Researcher: The target is a response regulator transcription factor from Pseudoalteromonadaceae.

Target sequence: MKFALIDDHQMVREGFKALIEEEDPDWQVSFEASSYSECLHKIDDIDIDCFVIDISLPDRNGLEVAQLIGKKLPSARRIILSMYEEKSYIQRALDLGVDAYLSKRDAAEELITAIHSIVKNQLFLSPSINTHFLKPQKTDNVLNKLTRRELEVFKLLAQGFNAKQISQVIDIMPKTAHVHRASIMSKLNLTSQIQITKLALEKGVILIDDIG

Starting minibinder sequence: SRRERRELFRIDTALMDDLEAQLAVARAKGGPEGDREAESVMSQMRKLAISYLRRYYALEAAA

The two are predicted to dock like this:
């Protein structure tokens, strides 16, 4: 599993890298950036499964990085780190479809737990965050039946990507994209494209603005 | 505070630079002794980086 760290403080990045790479020998921090501009410059050339994004970047708000990633790498998971616990910041992050929002005060203790939660397709919020102001995630999530690759394809299908576009995004043959679609439909008991889009919106894995 | 975080950064950066120099020496030795020494130094570097992270955010939260 490949990670990116988007944070302008080098020693903080070294700390998170150490935490991540100690947890699992297959987990690797393979990309680091200190700004929105640096991330934008390289986003088309990187293969990343999970982004850890500081909301406070020198050139732009880290939620803009999360939005960029959502458009360019729709299969990548996104974790926000923030000192802001205000409803408006958290709600914006949820509306963008981020997978986790962590308070920086707890991040060193909770990042690994958050990663394990989001790989099971479960939203993670720091315990200190007031969840009655937030859109709840459904706990009985049928999307847990999907493999990681199938969840990637599901999100792309729900956004209106066709087999050719999916094949280009995740480097598979168009025939393979059709096989994944059939498997997803079977596992989720779906019969139409509209049902795919509706379920993805209900489960919060895409936003209405993601639908092309 | 911002001043306390600057001092922490300066001290821990100097410590990390020293460990990086030790790692380079261990790798230049090679063999089983060099490999054991390199692993010990890398373990210390990881512990320092994690300790820095916890102290840095504790200072930021206290501000």

Modeller: All the structures and binding outcomes here are computational estimates, and none has been measured.

Researcher: With the starting design as the reference, the first variant changes the binder's L to V at position 53. This leucine, on helix 2, sits against target V12, G15, F16 and A108. What happens?

Modeller: Predicted affinity decreases, and no reliable bound arrangement emerges. Valine is still hydrophobic, but it is shorter and less favorable in a helix, so it probably fits this nonpolar patch less well.

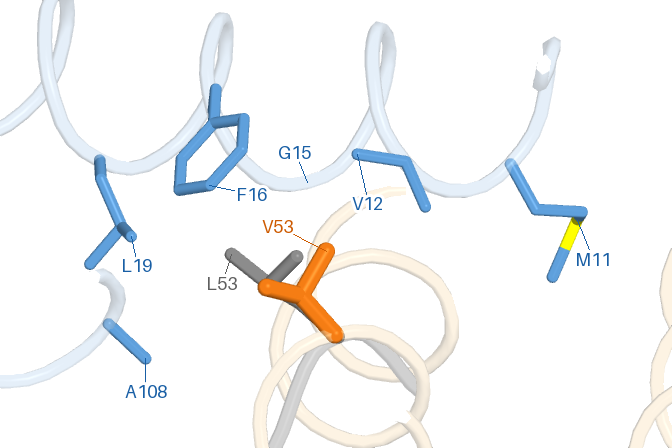
L to V at position 53 near target V12, G15, F16 and A108, with the old side chain gray, the new one orange and target residues blue. Throughout, dashed lines are the polar contacts of just the one model drawn; only those that persist from model to model count as bonds in the text.

Researcher: What about R to N at position 46 with Y to D at position 57? Binder R46 touches target A18 and forms a salt bridge with E22, while binder Y57 meets target F16, K104 and A107.

Modeller: Predicted binding is reduced, and the binder's placement is uncertain. Losing either the charge pair or the aromatic surface could be responsible.

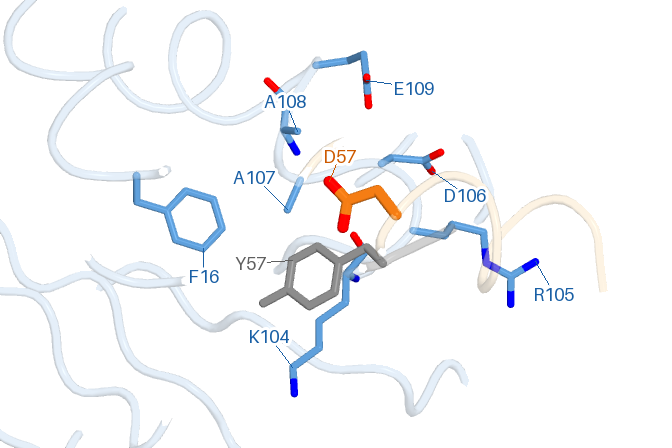
Y to D at position 57, overlaid on the earlier pose near target F16, K104 and A107.

Researcher: And R to E at position 6? This helix 1 arginine has no consistent contact with the target.

Modeller: Predicted affinity increases, so the reference now carries E6. The glutamate makes no lasting contact either, and the interface contacts do not explain the gain.

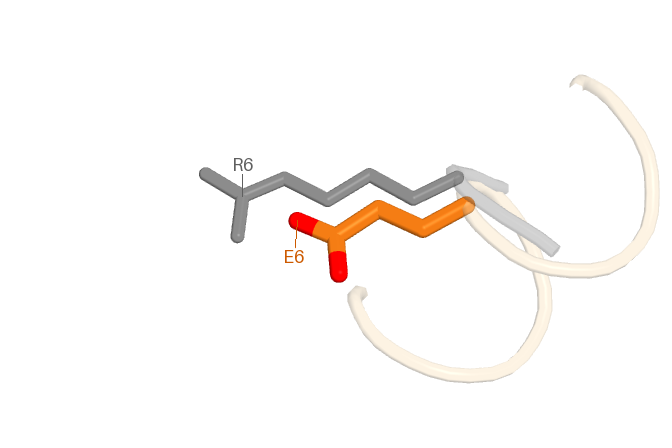
R to E at position 6, with no target residue near enough to show.

Researcher: Next is A to N at position 49 with Y to Q at position 56. The alanine lies against target E14, and the tyrosine against target H9 and V12.

Modeller: The pair is predicted to weaken binding greatly, leaving no dependable model of the complex. Asparagine may crowd a tight spot, and glutamine lacks the ring that covers target H9 and V12, but their effects cannot be separated.

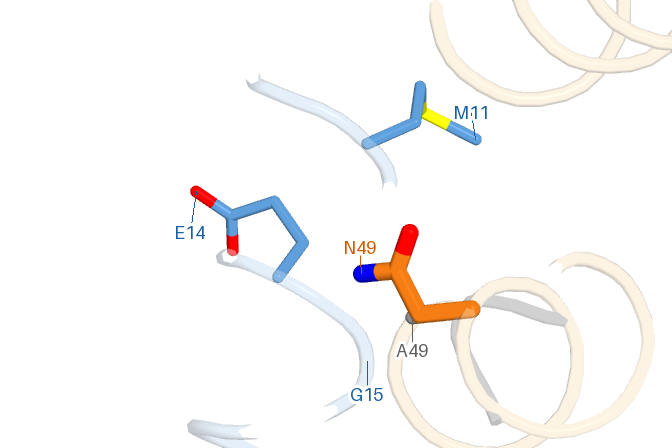
A to N at position 49, superimposed on the earlier pose beside target M11, E14 and G15.

Researcher: How does F to E at position 9 fare? The phenylalanine reaches from helix 1 to target H9 and M11.

Modeller: Predicted binding is essentially unchanged, and the reference keeps its phenylalanine. Glutamate still touches target H9 but loses M11, which suggests that this position's contact with the methionine contributes little.

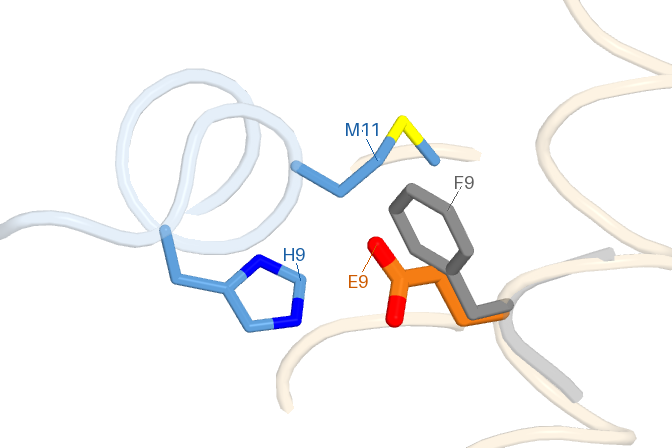
F to E at binder position 9, beside target H9 and M11.

Researcher: Take R to L at position 46 with L to T at position 53. The arginine engages target A18 and E22, and the leucine target V12, G15, F16 and A108.

Modeller: Predicted affinity decreases sharply, with no convincing docked structure. The new leucine cannot form a salt bridge, and threonine brings a short, polar side chain to a nonpolar patch. Both may contribute.

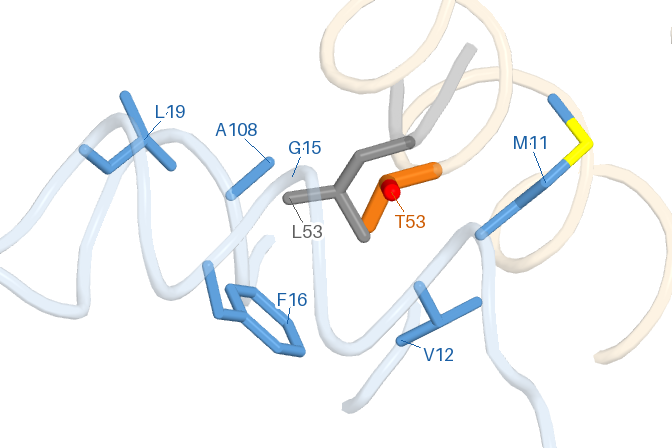
L to T at position 53, among target V12, G15, F16 and A108.

Researcher: What of F to S at position 9 with Y to W at position 52? Both original residues contact target H9 and M11, and the tyrosine also hydrogen bonds to that histidine.

Modeller: Predicted binding is greatly reduced, and the new contacts cannot be assigned. Tryptophan is larger and lacks tyrosine's hydroxyl. Since position 9 tolerates glutamate, position 52 is the likelier cause, though this variant does not isolate it.

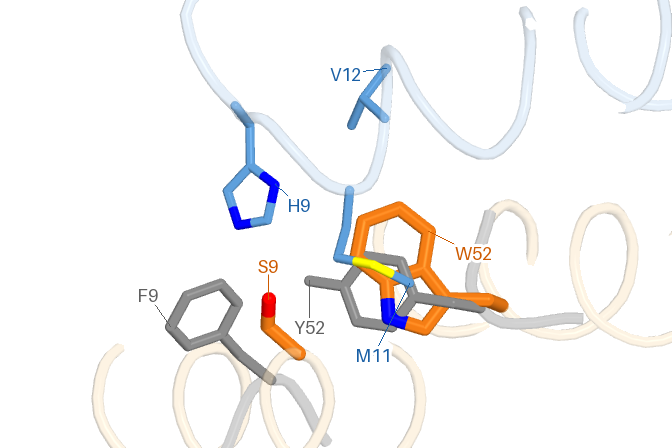
Y to W at position 52 and F to S at position 9, with target H9, M11 and V12.

Researcher: What does I to W at position 50 do? The isoleucine rests on target A18 and L19.

Modeller: It is predicted to weaken binding severely, and the binder finds no well-defined position. The indole is probably too bulky for the space against this target helix.

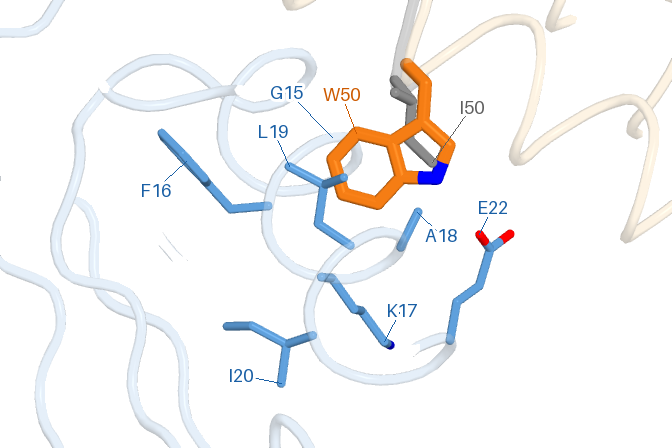
I to W at position 50, placed on the earlier pose near target G15, A18, L19 and E22.

Researcher: And A to G at position 61? This alanine, near the end of helix 2, only grazes target M83 and R105.

Modeller: Predicted affinity decreases substantially. Glycine has no persistent target contact, and binder Y57 loses its contact with target A107. Glycine's flexibility may loosen the end of the helix and disturb the tyrosine one turn away.

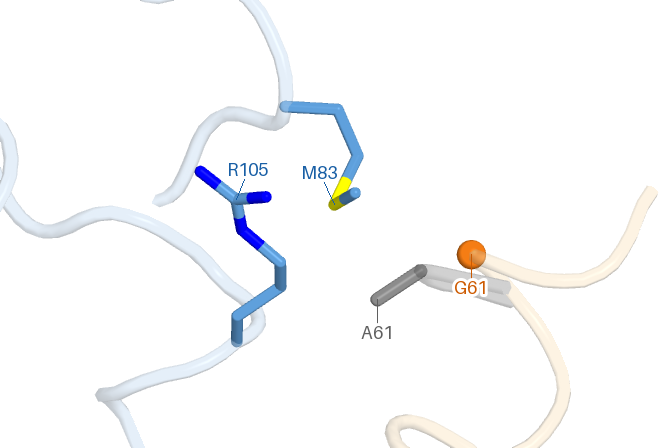
A to G at position 61, near target M83 and R105.

Researcher: Another variant combines I to R at position 50 with Y to L at position 52. The isoleucine contacts target A18 and L19, while the tyrosine covers target H9 and M11 and makes its hydrogen bond.

Modeller: Predicted binding is much reduced, with no trustworthy bound geometry. Arginine brings charge to a nonpolar contact, and leucine supplies neither a ring nor a hydroxyl. Either could account for the loss.

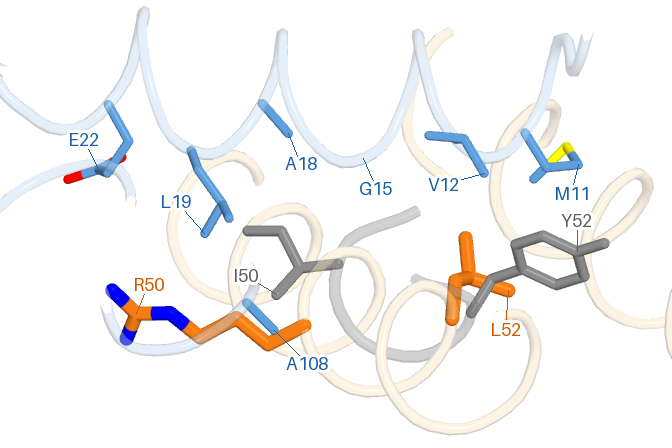
I to R at position 50 and Y to L at position 52, with target M11, V12, A18 and L19.

Researcher: How about Y to Q at position 57 alone? In the current reference, this tyrosine touches target V12, F16, K104 and A107.

Modeller: There is a large decrease in predicted affinity, and the complex is poorly defined. Glutamine probably cannot replace the broad ring against target F16 and its neighbors. That also fits the earlier variant containing aspartate here.

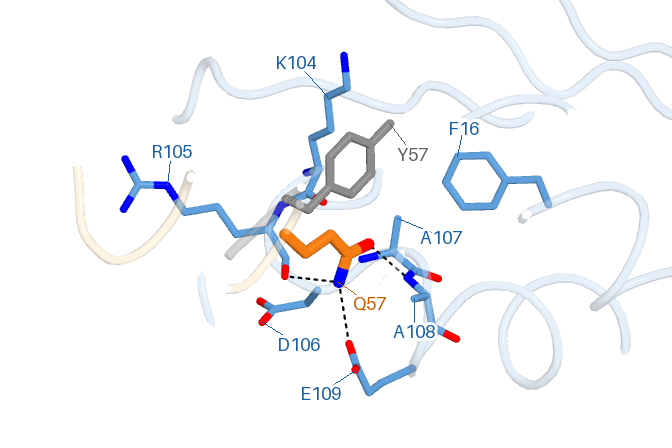
Y to Q at position 57, beside target F16, K104 and A107.

Researcher: Consider F to Y at position 9 with L to Q at position 53. The phenylalanine meets target H9 and M11, and the leucine target V12, G15, F16 and A108.

Modeller: Together they are predicted to weaken binding markedly, and no clear binding mode appears. Burying a polar amide in the leucine's place is a plausible cause, although the added hydroxyl at position 9 cannot be excluded.

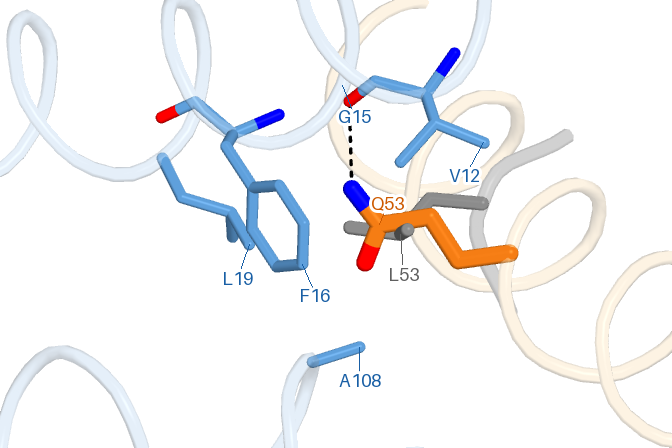
L to Q at position 53, among target V12, G15, F16 and A108.

Researcher: What follows from R to E at position 46 with E to F at position 60? The arginine touches target A18 and pairs with E22, and the original glutamate lies against target M83.

Modeller: Predicted affinity decreases. Binder E46 keeps the contact with target A18 but loses the salt bridge, F60 only brushes target M83, and binder F9 loses target H9. Repulsion from target E22 or a poorly fitting ring at position 60 could be involved.

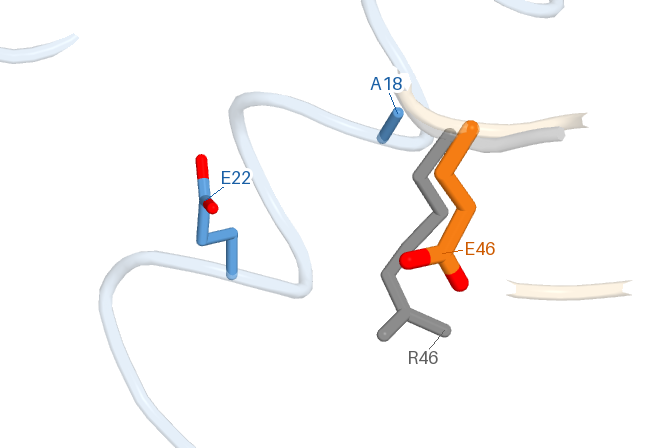
R to E at position 46, next to target A18 and E22.

Researcher: And L to F at position 53, again at the leucine that contacts target V12, G15, F16 and A108?

Modeller: Predicted binding is strongly reduced, without a credible bound structure. Since both the smaller valine and the larger phenylalanine do worse, this site seems to select for leucine's shape as well as its hydrophobicity.

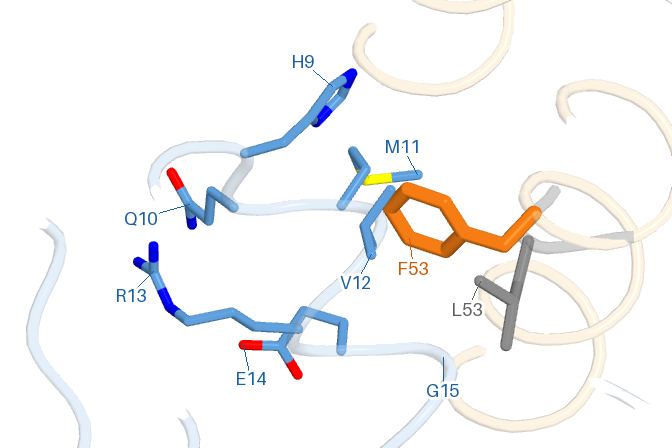
L to F at position 53, overlaid on the earlier pose near target M11, V12 and G15.

Researcher: What about R to L at position 54? That arginine forms a salt bridge with target E109.

Modeller: Predicted affinity decreases steeply, and the binder cannot be placed with confidence. Leucine cannot pair with a carboxylate, so the result suggests that this salt bridge helps hold helix 2 on the target.

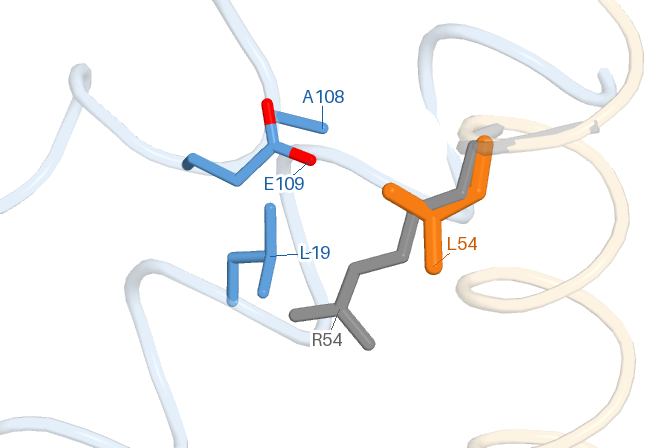
R to L at position 54, with target L19, A108 and E109.

Researcher: How does E to L at position 60 fare? The glutamate contacts target M83.

Modeller: It is predicted to strengthen binding, and L60 joins E6 in the reference. Leucine keeps the contact with target M83, and binder A61 now settles against target R105. A nonpolar, helix-favoring side chain of moderate size probably suits the methionine better than a charged one.

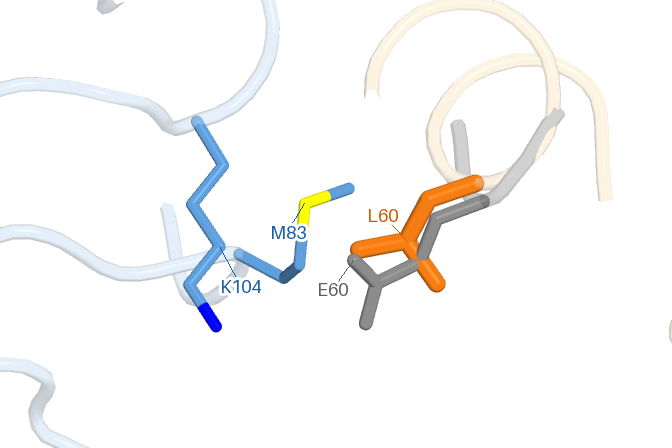
E to L at position 60, beside target M83 and K104.

Researcher: Next is A to H at position 49 with L to W at position 60. The alanine touches target E14, and the leucine target M83.

Modeller: Predicted binding is heavily reduced, and the arrangement of the complex is unresolved. Both mutations add bulk, so crowding at either site is plausible. Each position has also been enlarged in an earlier unfavorable pair, but neither has taken these bulky residues on its own.

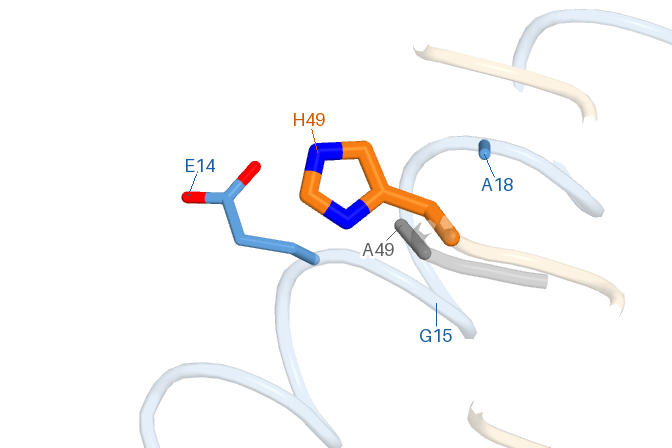
A to H at position 49, near target E14, G15 and A18.

Researcher: What about I to V at position 11 with M to W at position 16, both on helix 1? The isoleucine has no regular target contact, and the methionine touches target M11.

Modeller: Predicted affinity increases, and both mutations enter the reference. Binder W16 contacts target M11 and E14, binder V11 makes no regular contact, and binder F9 loses target M11. The indole's broader coverage may explain the gain, but neither mutation appears alone, so the credit belongs to the pair.

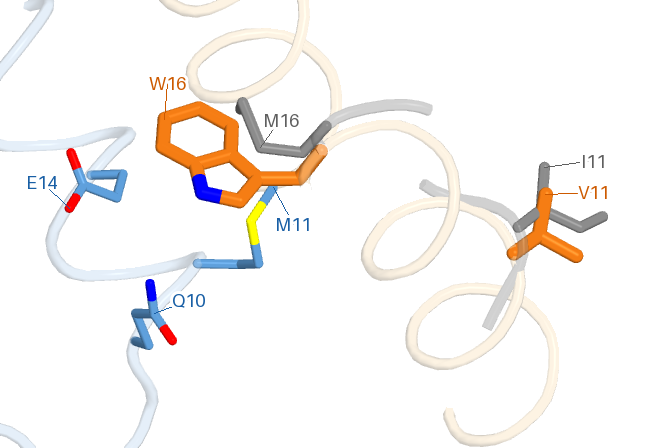
M to W at position 16 and I to V at position 11, with target Q10, M11 and E14.

Researcher: Which design ranks best overall?

Modeller: That variant does, with predicted binding greatly improved over the start and a confidently modelled interface. It carries R to E at position 6, I to V at position 11, M to W at position 16 and E to L at position 60.

Final sequence: SRREREELFRVDTALWDDLEAQLAVARAKGGPEGDREAESVMSQMRKLAISYLRRYYALLAAA

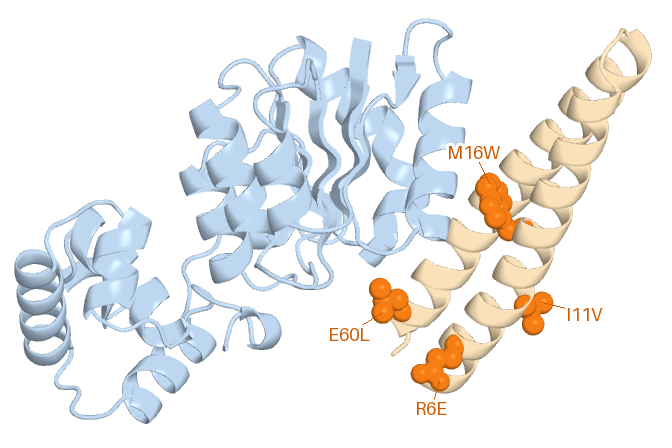
The whole final complex, with the target pale blue, the binder pale orange and side chains that differ from the start as orange spheres.

Researcher: What does this target want from a binder?

Modeller: The predictions favor a closely fitted, largely hydrophobic face on helix 2. At its center, they prefer leucine at position 53 against target V12, G15, F16 and A108. Around it, they favor isoleucine over tryptophan at 50, tyrosine's ring at 57 against target F16, and arginine at 54 to pair with target E109. A small residue at 49 and tyrosines at 52 and 56, around target H9, also look worth keeping, although that evidence comes from paired mutations.

The edges appear more adaptable. The predictions favor leucine at 60, glutamate at 6, and tryptophan at 16 together with valine at 11, while position 9 tolerates glutamate. Some peripheral contacts vary: the final model retains neither binder L60's contact with target M83 nor binder R46's salt bridge, though that arginine still touches target A18.

The predictions argue against extra bulk or polarity in the central patch, replacing the tyrosines at the interface, removing the charge at position 54, and putting glycine at position 61.